Binding a nanobody to virulence-associated protein E

A methionine sits on a strand of virulence-associated protein E from Lachnospiraceae, flanked by an arginine and a phenylalanine and followed by a short alanine-glycine loop. This stretch, with nearby helices and loops, forms the target site for a nanobody. The structures and outcomes described here are a model's predictions, and none has been verified by experiment.

Target sequence, possibly one domain of the protein: MPEDTKAGMIQAFLDSHPGDTVCSKQLYKEALNHAFDEPKQWEIREINEIMNQCVTGWNYFSNPRMFAGYGRQKGWERENARTEPATDSGNGTEKIP

Starting nanobody: QVKLQESGGGLVQPGESLTLSCAVSVRDISYYDFGWYRQAPGKQREMVASITVRGFPNYLDSVKGRFTVSRDNTKNTVKLQMNSLKPEDTAIYYCNALDVKRSSGPEYWGQGTQVTVSS

Computed backbone of the complex, before any changes:
Amino acid sequence: MPEDTKAGMIQAFLDSHPGDTVCSKQLYKEALNHAFDEPKQWEIREINEIMNQCVTGWNYFSNPRMFAGYGRQKGWERENARTEPATDSGNGTEKIP
Amino acid sequence: QVKLQESGGGLVQPGESLTLSCAVSVRDISYYDFGWYRQAPGKQREMVASITVRGFPNYLDSVKGRFTVSRDNTKNTVKLQMNSLKPEDTAIYYCNALDVKRSSGPEYWGQGTQVTVSS
């Protein structure tokens, strides 16, 4: 599958995604339609390259967070996600009016 | 605050079926991912099935083809259909929720429902 096609599928998934976080395993299975297999290391790297090079509006996080069905994973969160009033505020959530 | 209440557990024979239900105490579950976990005595809790906000399911390998997770956002419920039950499926089953709009929000857990598959 050409990289432009995979990037398009990932972008379409992200545009319609209701949540504020994604991980590579989720993108492999849900955006690229691999419900019944597991990604190889090079497939994870390809998704990471797409997220870093072809996708805007999402920020990488390296501290693992829980993803239902995928366990604790590094991933990406929306740049403009609303933050709760919390001790954790401000990181990656700044908006330019 | 999200409260989860499991129901539908019980005692069954091998090969029989049960349907577990998780009632969720919010107005709108459309921004939550859900999981079903189980824990047998003396064992670690393990994820059995999950279902995302988009309705995408994942399963533990040993239950694939036998269990089906589903959600009904209009009734604020999550269900686990368990077919072809085996003694190895005996455990307390827990419903779990994650808010997908909070990047570091808490996991919410129910109190669990017992499933016992006897010979």

Numbering runs sequentially along each chain and follows no antibody scheme. Replacements are always in the binder, and the residues they touch belong to the target. Each mutant is made from the running best, initially the starting nanobody, and compared with it.

We begin in CDR2 with Arg54Ile. The arginine rests against the target's Phe13 and Pro18 and hydrogen bonds to Ser16. Judged against the running best, Arg54Ile confers improved predicted binding, and it is carried forward. Isoleucine keeps the Phe13 and Pro18 contacts but loses the bonds to Ser16, and the binder's Ser50 loses its bond to the Gly69 backbone. A compact side chain probably suits this nonpolar patch better than a long, charged one.

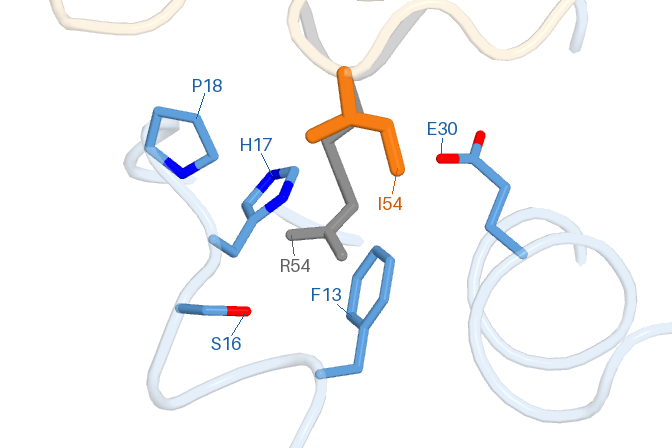
Arg54Ile near the target's Phe13, Ser16 and Pro18, with the old side chain gray, the new one orange and target residues blue. In every panel, a dashed line is a polar contact in that particular model; some don't hold up in repeat predictions, and the text doesn't count them.

The next mutant combines Tyr31Leu, Asn58Gly, Leu98Val and Ser104His. Tyr31 touches Pro18, Asn58 lies against Tyr70 and hydrogen bonds to it, Leu98 covers Met66, Phe67 and Ala68, and Ser104 has no stable partner. Once these are introduced, the binder is predicted to become much weaker, and they are dropped. It has no reliable placement on the target. Trimming several contacting side chains may be responsible, but none can be singled out.

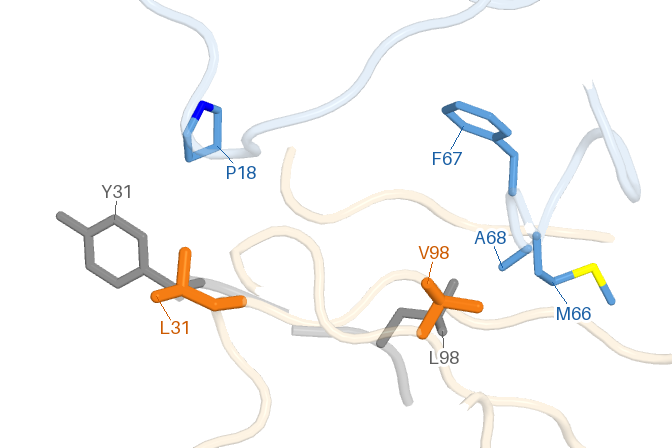
Leu98Val and Tyr31Leu with the target's Pro18, Met66, Phe67 and Ala68.

Asn58His alone changes the CDR2 residue that bonds to Tyr70. With it, the binder appears in the model to bind far less tightly, so asparagine stays. Histidine lies against Gly69 and Tyr70 without the hydrogen bond, and the binder shifts. In this setting, the added ring contact apparently cannot repay the lost bond.

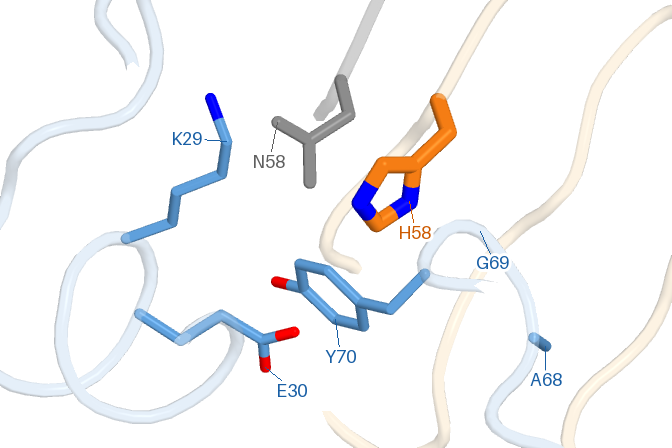
Asn58His beside the target's Gly69 and Tyr70.

Ser50Asn, Phe56Leu, Leu98Tyr and Arg102Tyr come together. Ser50 touches Ala68, Phe56 lies across Lys29, Glu30 and Ala35, Leu98 covers Met66 through Ala68, and Arg102 has no lasting contact. The predicted call is greatly weakened binding, and the set is discarded. No trustworthy pose emerges. Enlarging two residues that face Ala68 could cause crowding, though the lost Phe56 ring might matter as much.

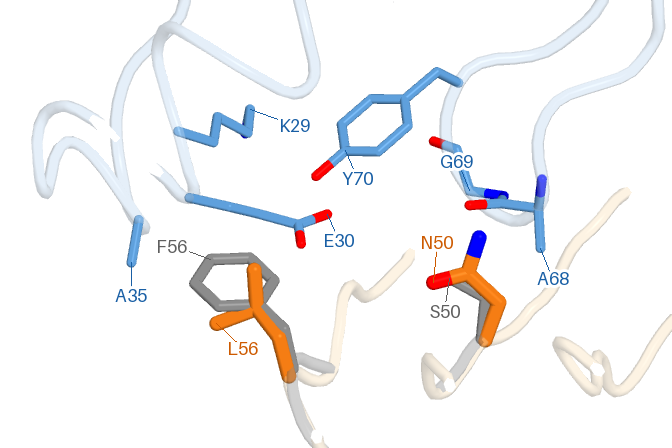
Phe56Leu and Ser50Asn laid onto the earlier pose, near the target's Lys29, Glu30, Ala35 and Ala68.

Asn58Phe puts a nonpolar ring in place of the amide bonded to Tyr70. In the model, this replacement hurts binding badly, and it is not kept. Phenylalanine contacts Gly69 and Tyr70, the pose moves, and the binder's Ser103 loses its hydrogen bond to Glu77. As with histidine, fitting a ring here seems to displace the rest of the interface.

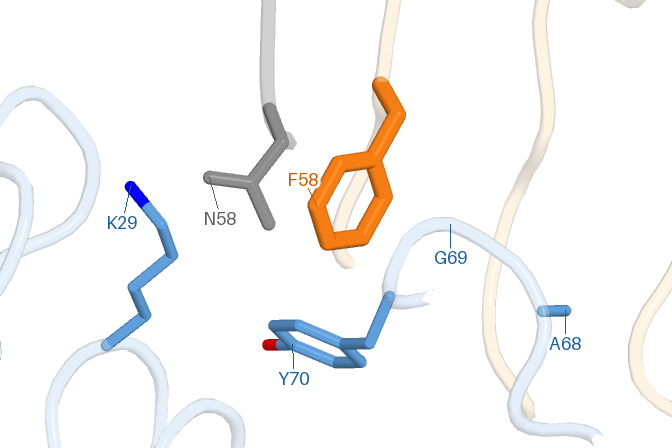
Asn58Phe beside the target's Gly69 and Tyr70.

Another mutant carries Phe34Trp, Ser50Ala, Asn58Ser and Glu107Asp. Phe34 grazes Ala68, Ser50 rests on it, Asn58 bonds to Tyr70, and Glu107 touches Met66. Against the running best, the combination confers sharply diminished predicted binding and is set aside. The model cannot place it with confidence, so we learn little about any one replacement.

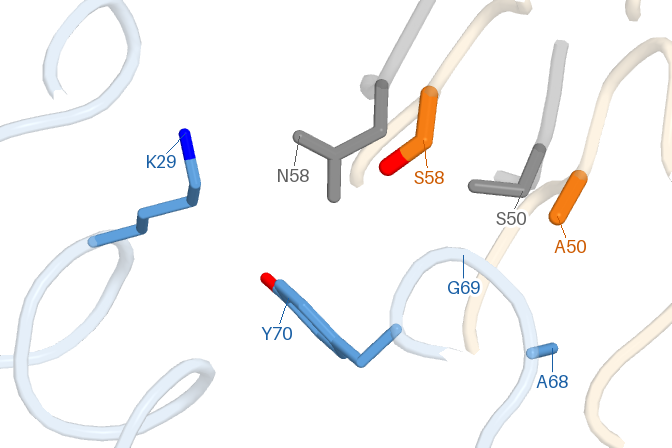
Asn58Ser and Ser50Ala near the target's Ala68, Gly69 and Tyr70.

Thr52Val alters a CDR2 residue that only brushes Glu30 and Ala68. Once it is introduced, the binder is expected to be much weaker, and threonine remains. There is no dependable pose. Valine has nearly the shape of threonine, with a methyl in place of the hydroxyl, so that hydroxyl may support the loop or suit the nearby Glu30 carboxylate. The faint original contacts do not explain so large a loss.

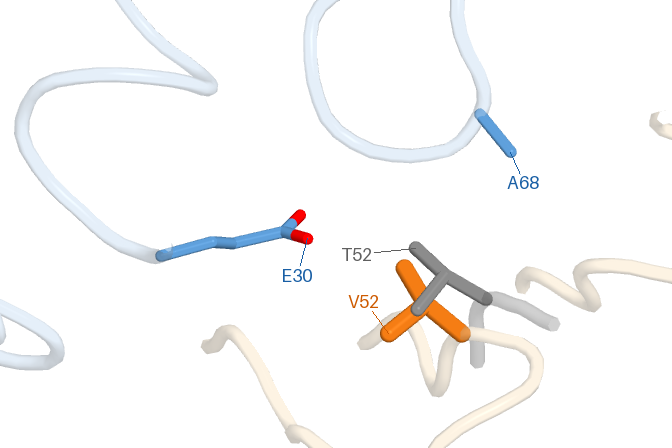
Thr52Val near the target's Glu30 and Ala68.

Asp33Ser shortens a CDR1 side chain resting on Ala68. With it, the binder appears to bind less tightly in the prediction, and it is rejected. Serine only skims Ala68, and the binder's Asn58 no longer lies snugly against Tyr70. Aspartate's extra reach probably helps seat this target loop.

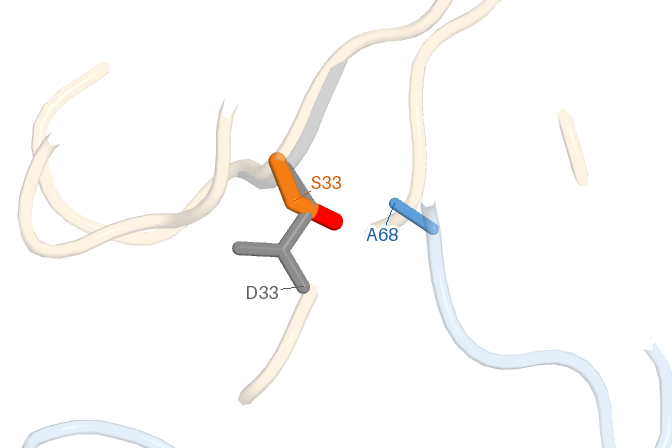
Asp33Ser beside the target's Ala68.

Ser50His, Ile54Arg, Phe56Lys and Leu98Arg are tried together. Ser50 meets Ala68, Ile54 meets Phe13 and Pro18, Phe56 spans Lys29, Glu30 and Ala35, and Leu98 covers Met66 through Ala68. Predicted binding is greatly weakened, and none is retained. The binder finds no convincing position. Placing several positive charges at former nonpolar contacts is a plausible collective cause.

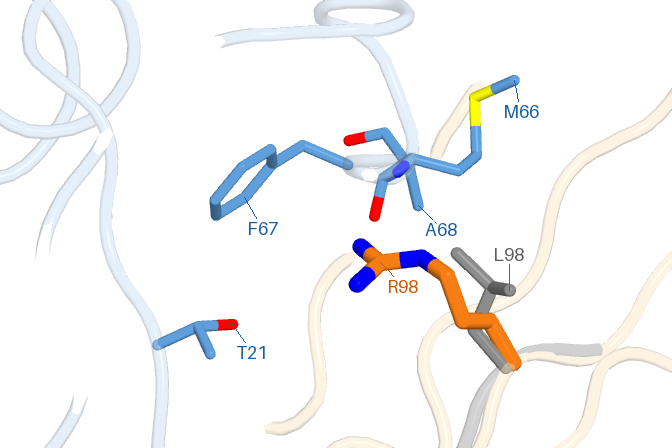
Leu98Arg laid onto the earlier pose, near the target's Met66, Phe67 and Ala68.

Leu98Met changes just the CDR3 residue covering Met66, Phe67 and Ala68. It neither helps nor hurts computed binding appreciably, and the running best keeps leucine. Methionine holds Met66 and Ala68 but gives up Phe67. A nonpolar side chain of about this size seems sufficient.

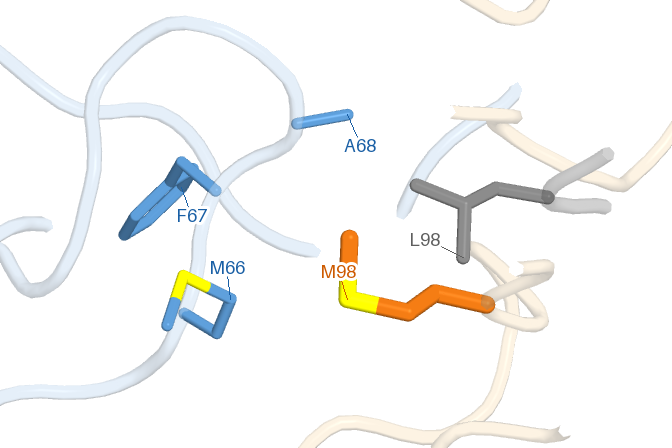
Leu98Met with the target's Met66, Phe67 and Ala68.

Lys101Tyr replaces a CDR3 lysine that lies against Asp20 and forms a salt bridge with it. Judged against the running best, it confers greatly diminished predicted binding, so lysine stays. Tyrosine turns to Arg82 and Pro85, hydrogen bonding to the arginine. The pose shifts, separating the binder's Ile54 from Phe13 and breaking the bond from its Ser103 to Arg65. The new contacts apparently cannot offset these losses and the missing charge pair.

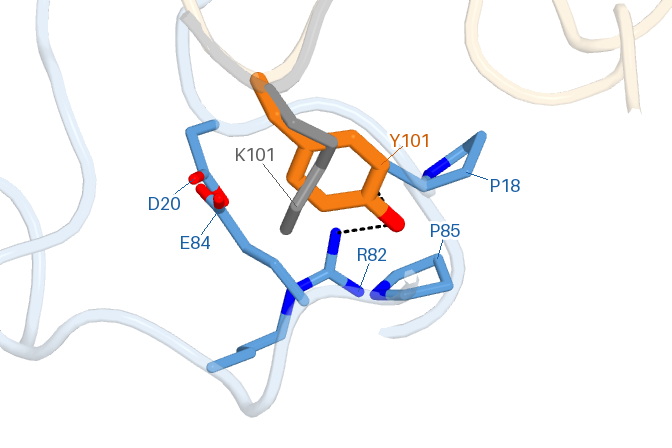
Lys101Tyr with the old binder laid onto the new pose, near the target's Asp20, Arg82 and Pro85.

Asn58Asp exchanges the amide bonded to Tyr70 for a carboxylate of similar shape. Once it is introduced, the predicted binder is far weaker, and the replacement is dropped. No reliable pose is found. Size is unlikely to be the problem, which points to the new charge or the loss of a hydrogen-bond donor.

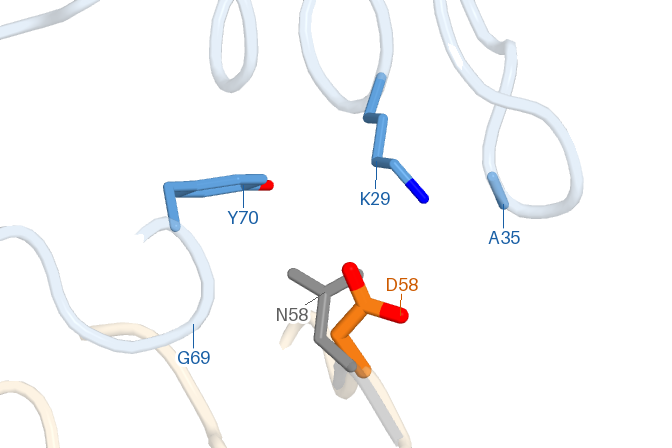
Asn58Asp laid onto the earlier pose, near the target's Lys29, Gly69 and Tyr70.

Tyr32Phe, Phe56Leu, Leu98Ile and Lys101Leu form the next mutant. Tyr32 has no steady partner, Phe56 spans Lys29, Glu30 and Ala35, Leu98 covers Met66 through Ala68, and Lys101 pairs with Asp20. With these, the binder is modelled to bind much less tightly, and they are discarded. Its placement is uncertain. Losing both an aromatic contact and a salt bridge could explain this, but their shares are unknown.

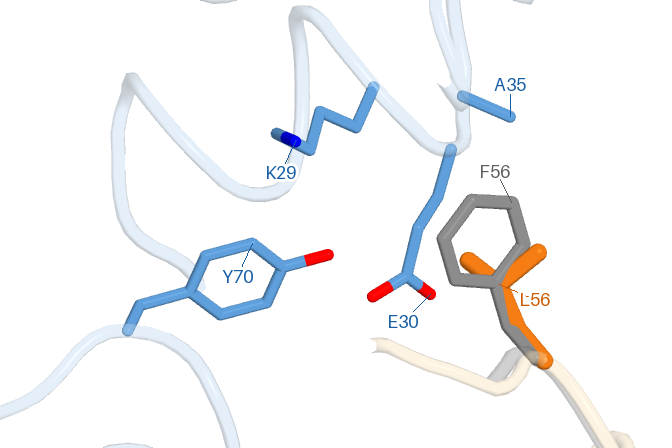
Phe56Leu laid onto the earlier pose, near the target's Lys29, Glu30 and Ala35.

Ser103Glu changes a CDR3 serine that hydrogen bonds to Arg65 and Glu77. The prediction is weakened binding, and serine is kept. Glutamate makes neither bond and only grazes Arg65. An acid beside an arginine looks attractive, but this one is probably too long for the spot and may be repelled by Glu77.

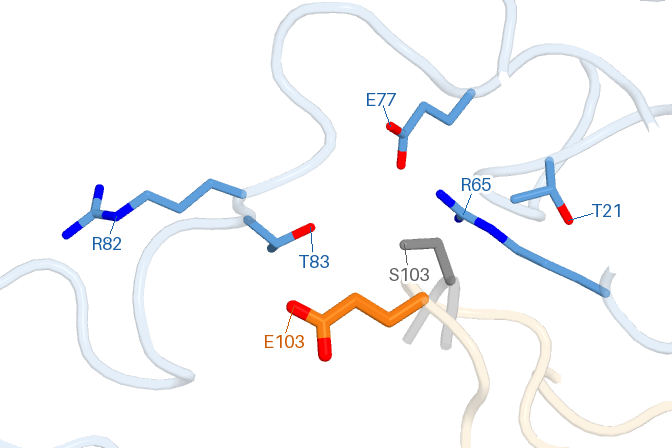
Ser103Glu near the target's Arg65 and Glu77.

Ser50Ala, earlier part of a group, now comes alone, removing the hydroxyl from a residue resting on Ala68. It helps predicted binding and joins Ile54 in the running best. Alanine keeps the same contact. The serine had already lost its bond to Gly69, so the gain may come from no longer burying an unpartnered polar group. Notice that the earlier group concealed a useful replacement.

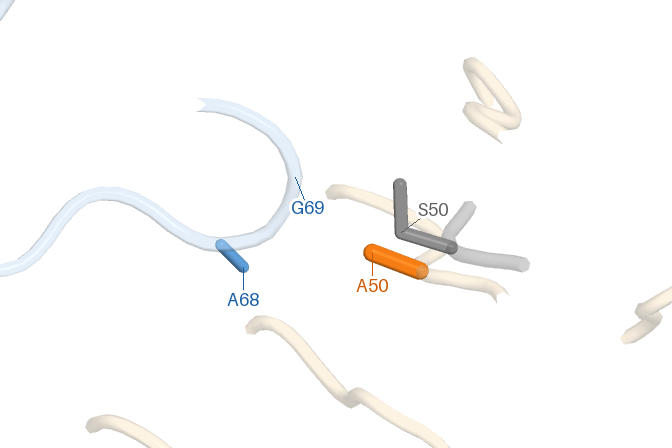
Ser50Ala beside the target's Ala68 and Gly69.

Asn58His returns on this new background, where the asparagine lies against Tyr70 and hydrogen bonds to both it and Lys29. Relative to the running best, it confers diminished predicted binding and is not adopted. Histidine again touches Gly69 and Tyr70 without either bond. The pose shifts, and the binder's Ser103 now bonds to Arg65 through its backbone instead of its side chain. The lost asparagine bonds probably go uncompensated.

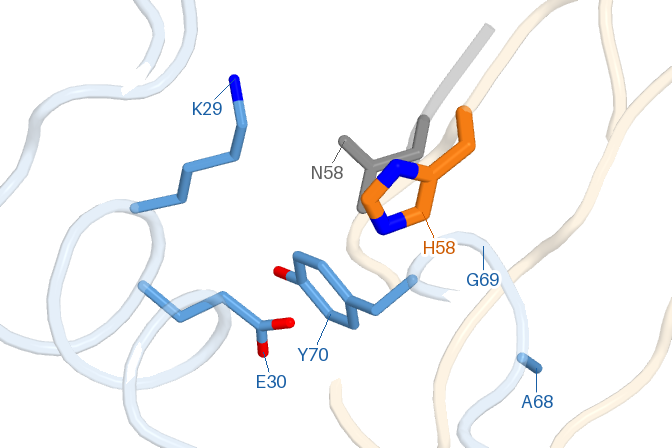
Asn58His near the target's Lys29, Gly69 and Tyr70.

Ile54Phe, Asn58Ser, Leu98Val and Ser104Tyr are combined next. Ile54 touches Phe13 and Pro18, Asn58 bonds to Lys29 and Tyr70, Leu98 now covers Met66 and Ala68, and Ser104 brushes Arg65. Once they are introduced, the binder is expected to be far weaker, and all are dropped. The model settles on no clear pose. Bulk at 54 or shortening at 58 and 98 could each contribute.

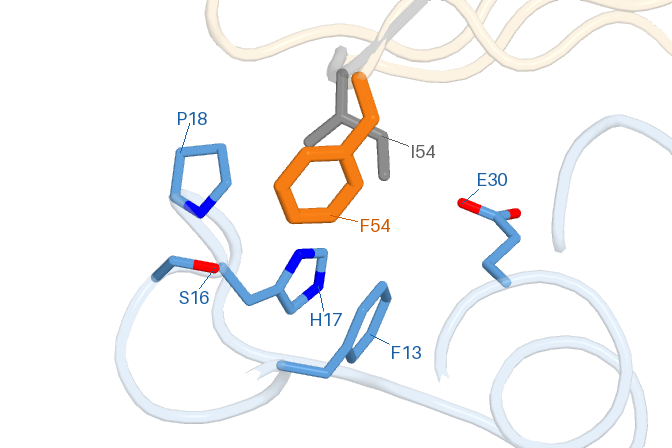
Ile54Phe near the target's Phe13, His17 and Pro18.

Another mutant joins Phe56Leu, Asn58Gly, Lys101Gly and Arg102Ser. Phe56 spans Lys29, Glu30 and Ala35, Asn58 bonds to Lys29 and Tyr70, and Lys101 and Arg102 form salt bridges with Asp20 and Glu84, respectively. With these replacements, predicted binding is much less tight, and the running best stands. The binder docks differently: Leu56 moves to Gly19 and Asp20, Gly58 and Ser102 merely graze Ala68 and Asn63, and Gly101 has no stable contact. Removing anchors from both loops probably leaves too little to hold the original orientation.

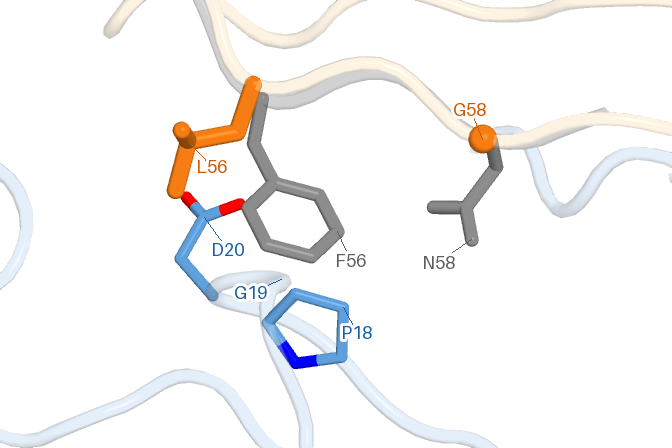
Phe56Leu and Asn58Gly with the old binder laid onto the new pose, near the target's Pro18, Gly19 and Asp20.

Ile54Thr, Asn58His, Val100Met and Ser104Asp also come as a set. Ile54 touches Phe13 and Pro18, Asn58 bonds to Lys29 and Tyr70, Val100 rests on Gly19 and bonds backbone to backbone with Asp20, and Ser104 brushes Arg65. The predicted call is improved binding, and all four are carried forward. In a shifted pose, Thr54 keeps Phe13 and hydrogen bonds to Glu30, while His58 lies against Gly69 and Tyr70. Met100 reaches Arg65 and Phe67, and its backbone bonds to both Asp20 and Thr21. Asp104 has no steady partner.

Elsewhere in the binder, Asp33 gains a bond to the Ala68 backbone, Thr52 bonds to Glu30, and Val53 reaches His17. Lys101 loses its salt bridge, and Ser103 its bond to Arg65. The new contacts plausibly outweigh these losses, though no single replacement can take the credit. Histidine at 58, unfavorable alone, is at least tolerated in this company.

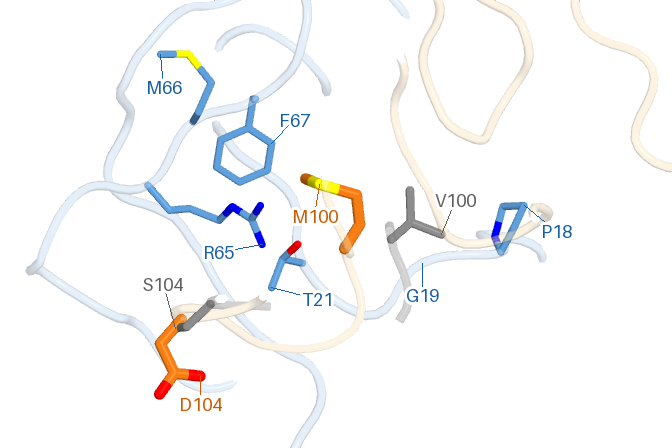
Val100Met and Ser104Asp near the target's Gly19, Thr21, Arg65 and Phe67.

This mutant is the best overall, differing from the start by Ser50Ala, Arg54Thr, Asn58His, Val100Met and Ser104Asp. It is predicted to bind far better than the starting nanobody, with a confidently modelled interface.

Final nanobody: QVKLQESGGGLVQPGESLTLSCAVSVRDISYYDFGWYRQAPGKQREMVAAITVTGFPHYLDSVKGRFTVSRDNTKNTVKLQMNSLKPEDTAIYYCNALDMKRSDGPEYWGQGTQVTVSS

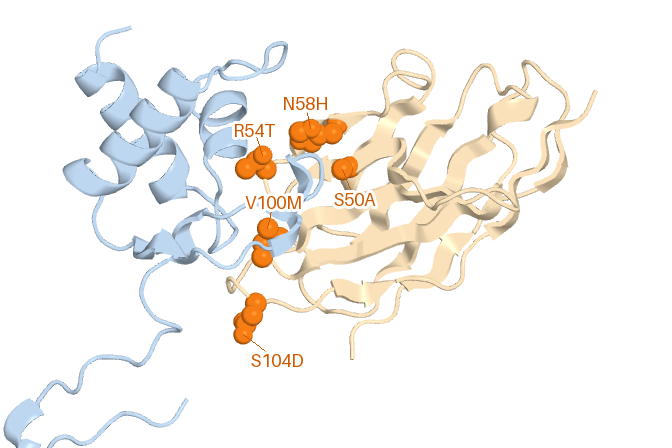
The whole final complex, with the target pale blue, the binder pale orange and side chains that differ from the start as orange spheres.

The predictions favor a binder that closely surrounds the target's stretch from Arg65 to Tyr70. Around Ala68, they favor alanine at binder position 50, aspartate over serine at 33, and leucine or methionine at 98, which also covers Met66. Toward Phe13 and Glu30, they favor a compact residue at 54, isoleucine or, in the final combination, threonine, along with the hydroxyl of Thr52. Phe56 lies across Lys29, Glu30 and Ala35 in every running best, though it is never tested alone. In CDR3, the favored design pairs the backbone of Met100 with Asp20 and Thr21, lays its side chain on Arg65 and Phe67, and keeps a small serine at 103 for Glu77.

The predictions disfavor valine at 52, tyrosine for Lys101, glutamate at 103, and the tested combinations that strip or add charge to several contacts at once. Facing Tyr70, they prefer asparagine at 58 to every lone replacement tried, and accept histidine only with accompanying changes that reseat the binder.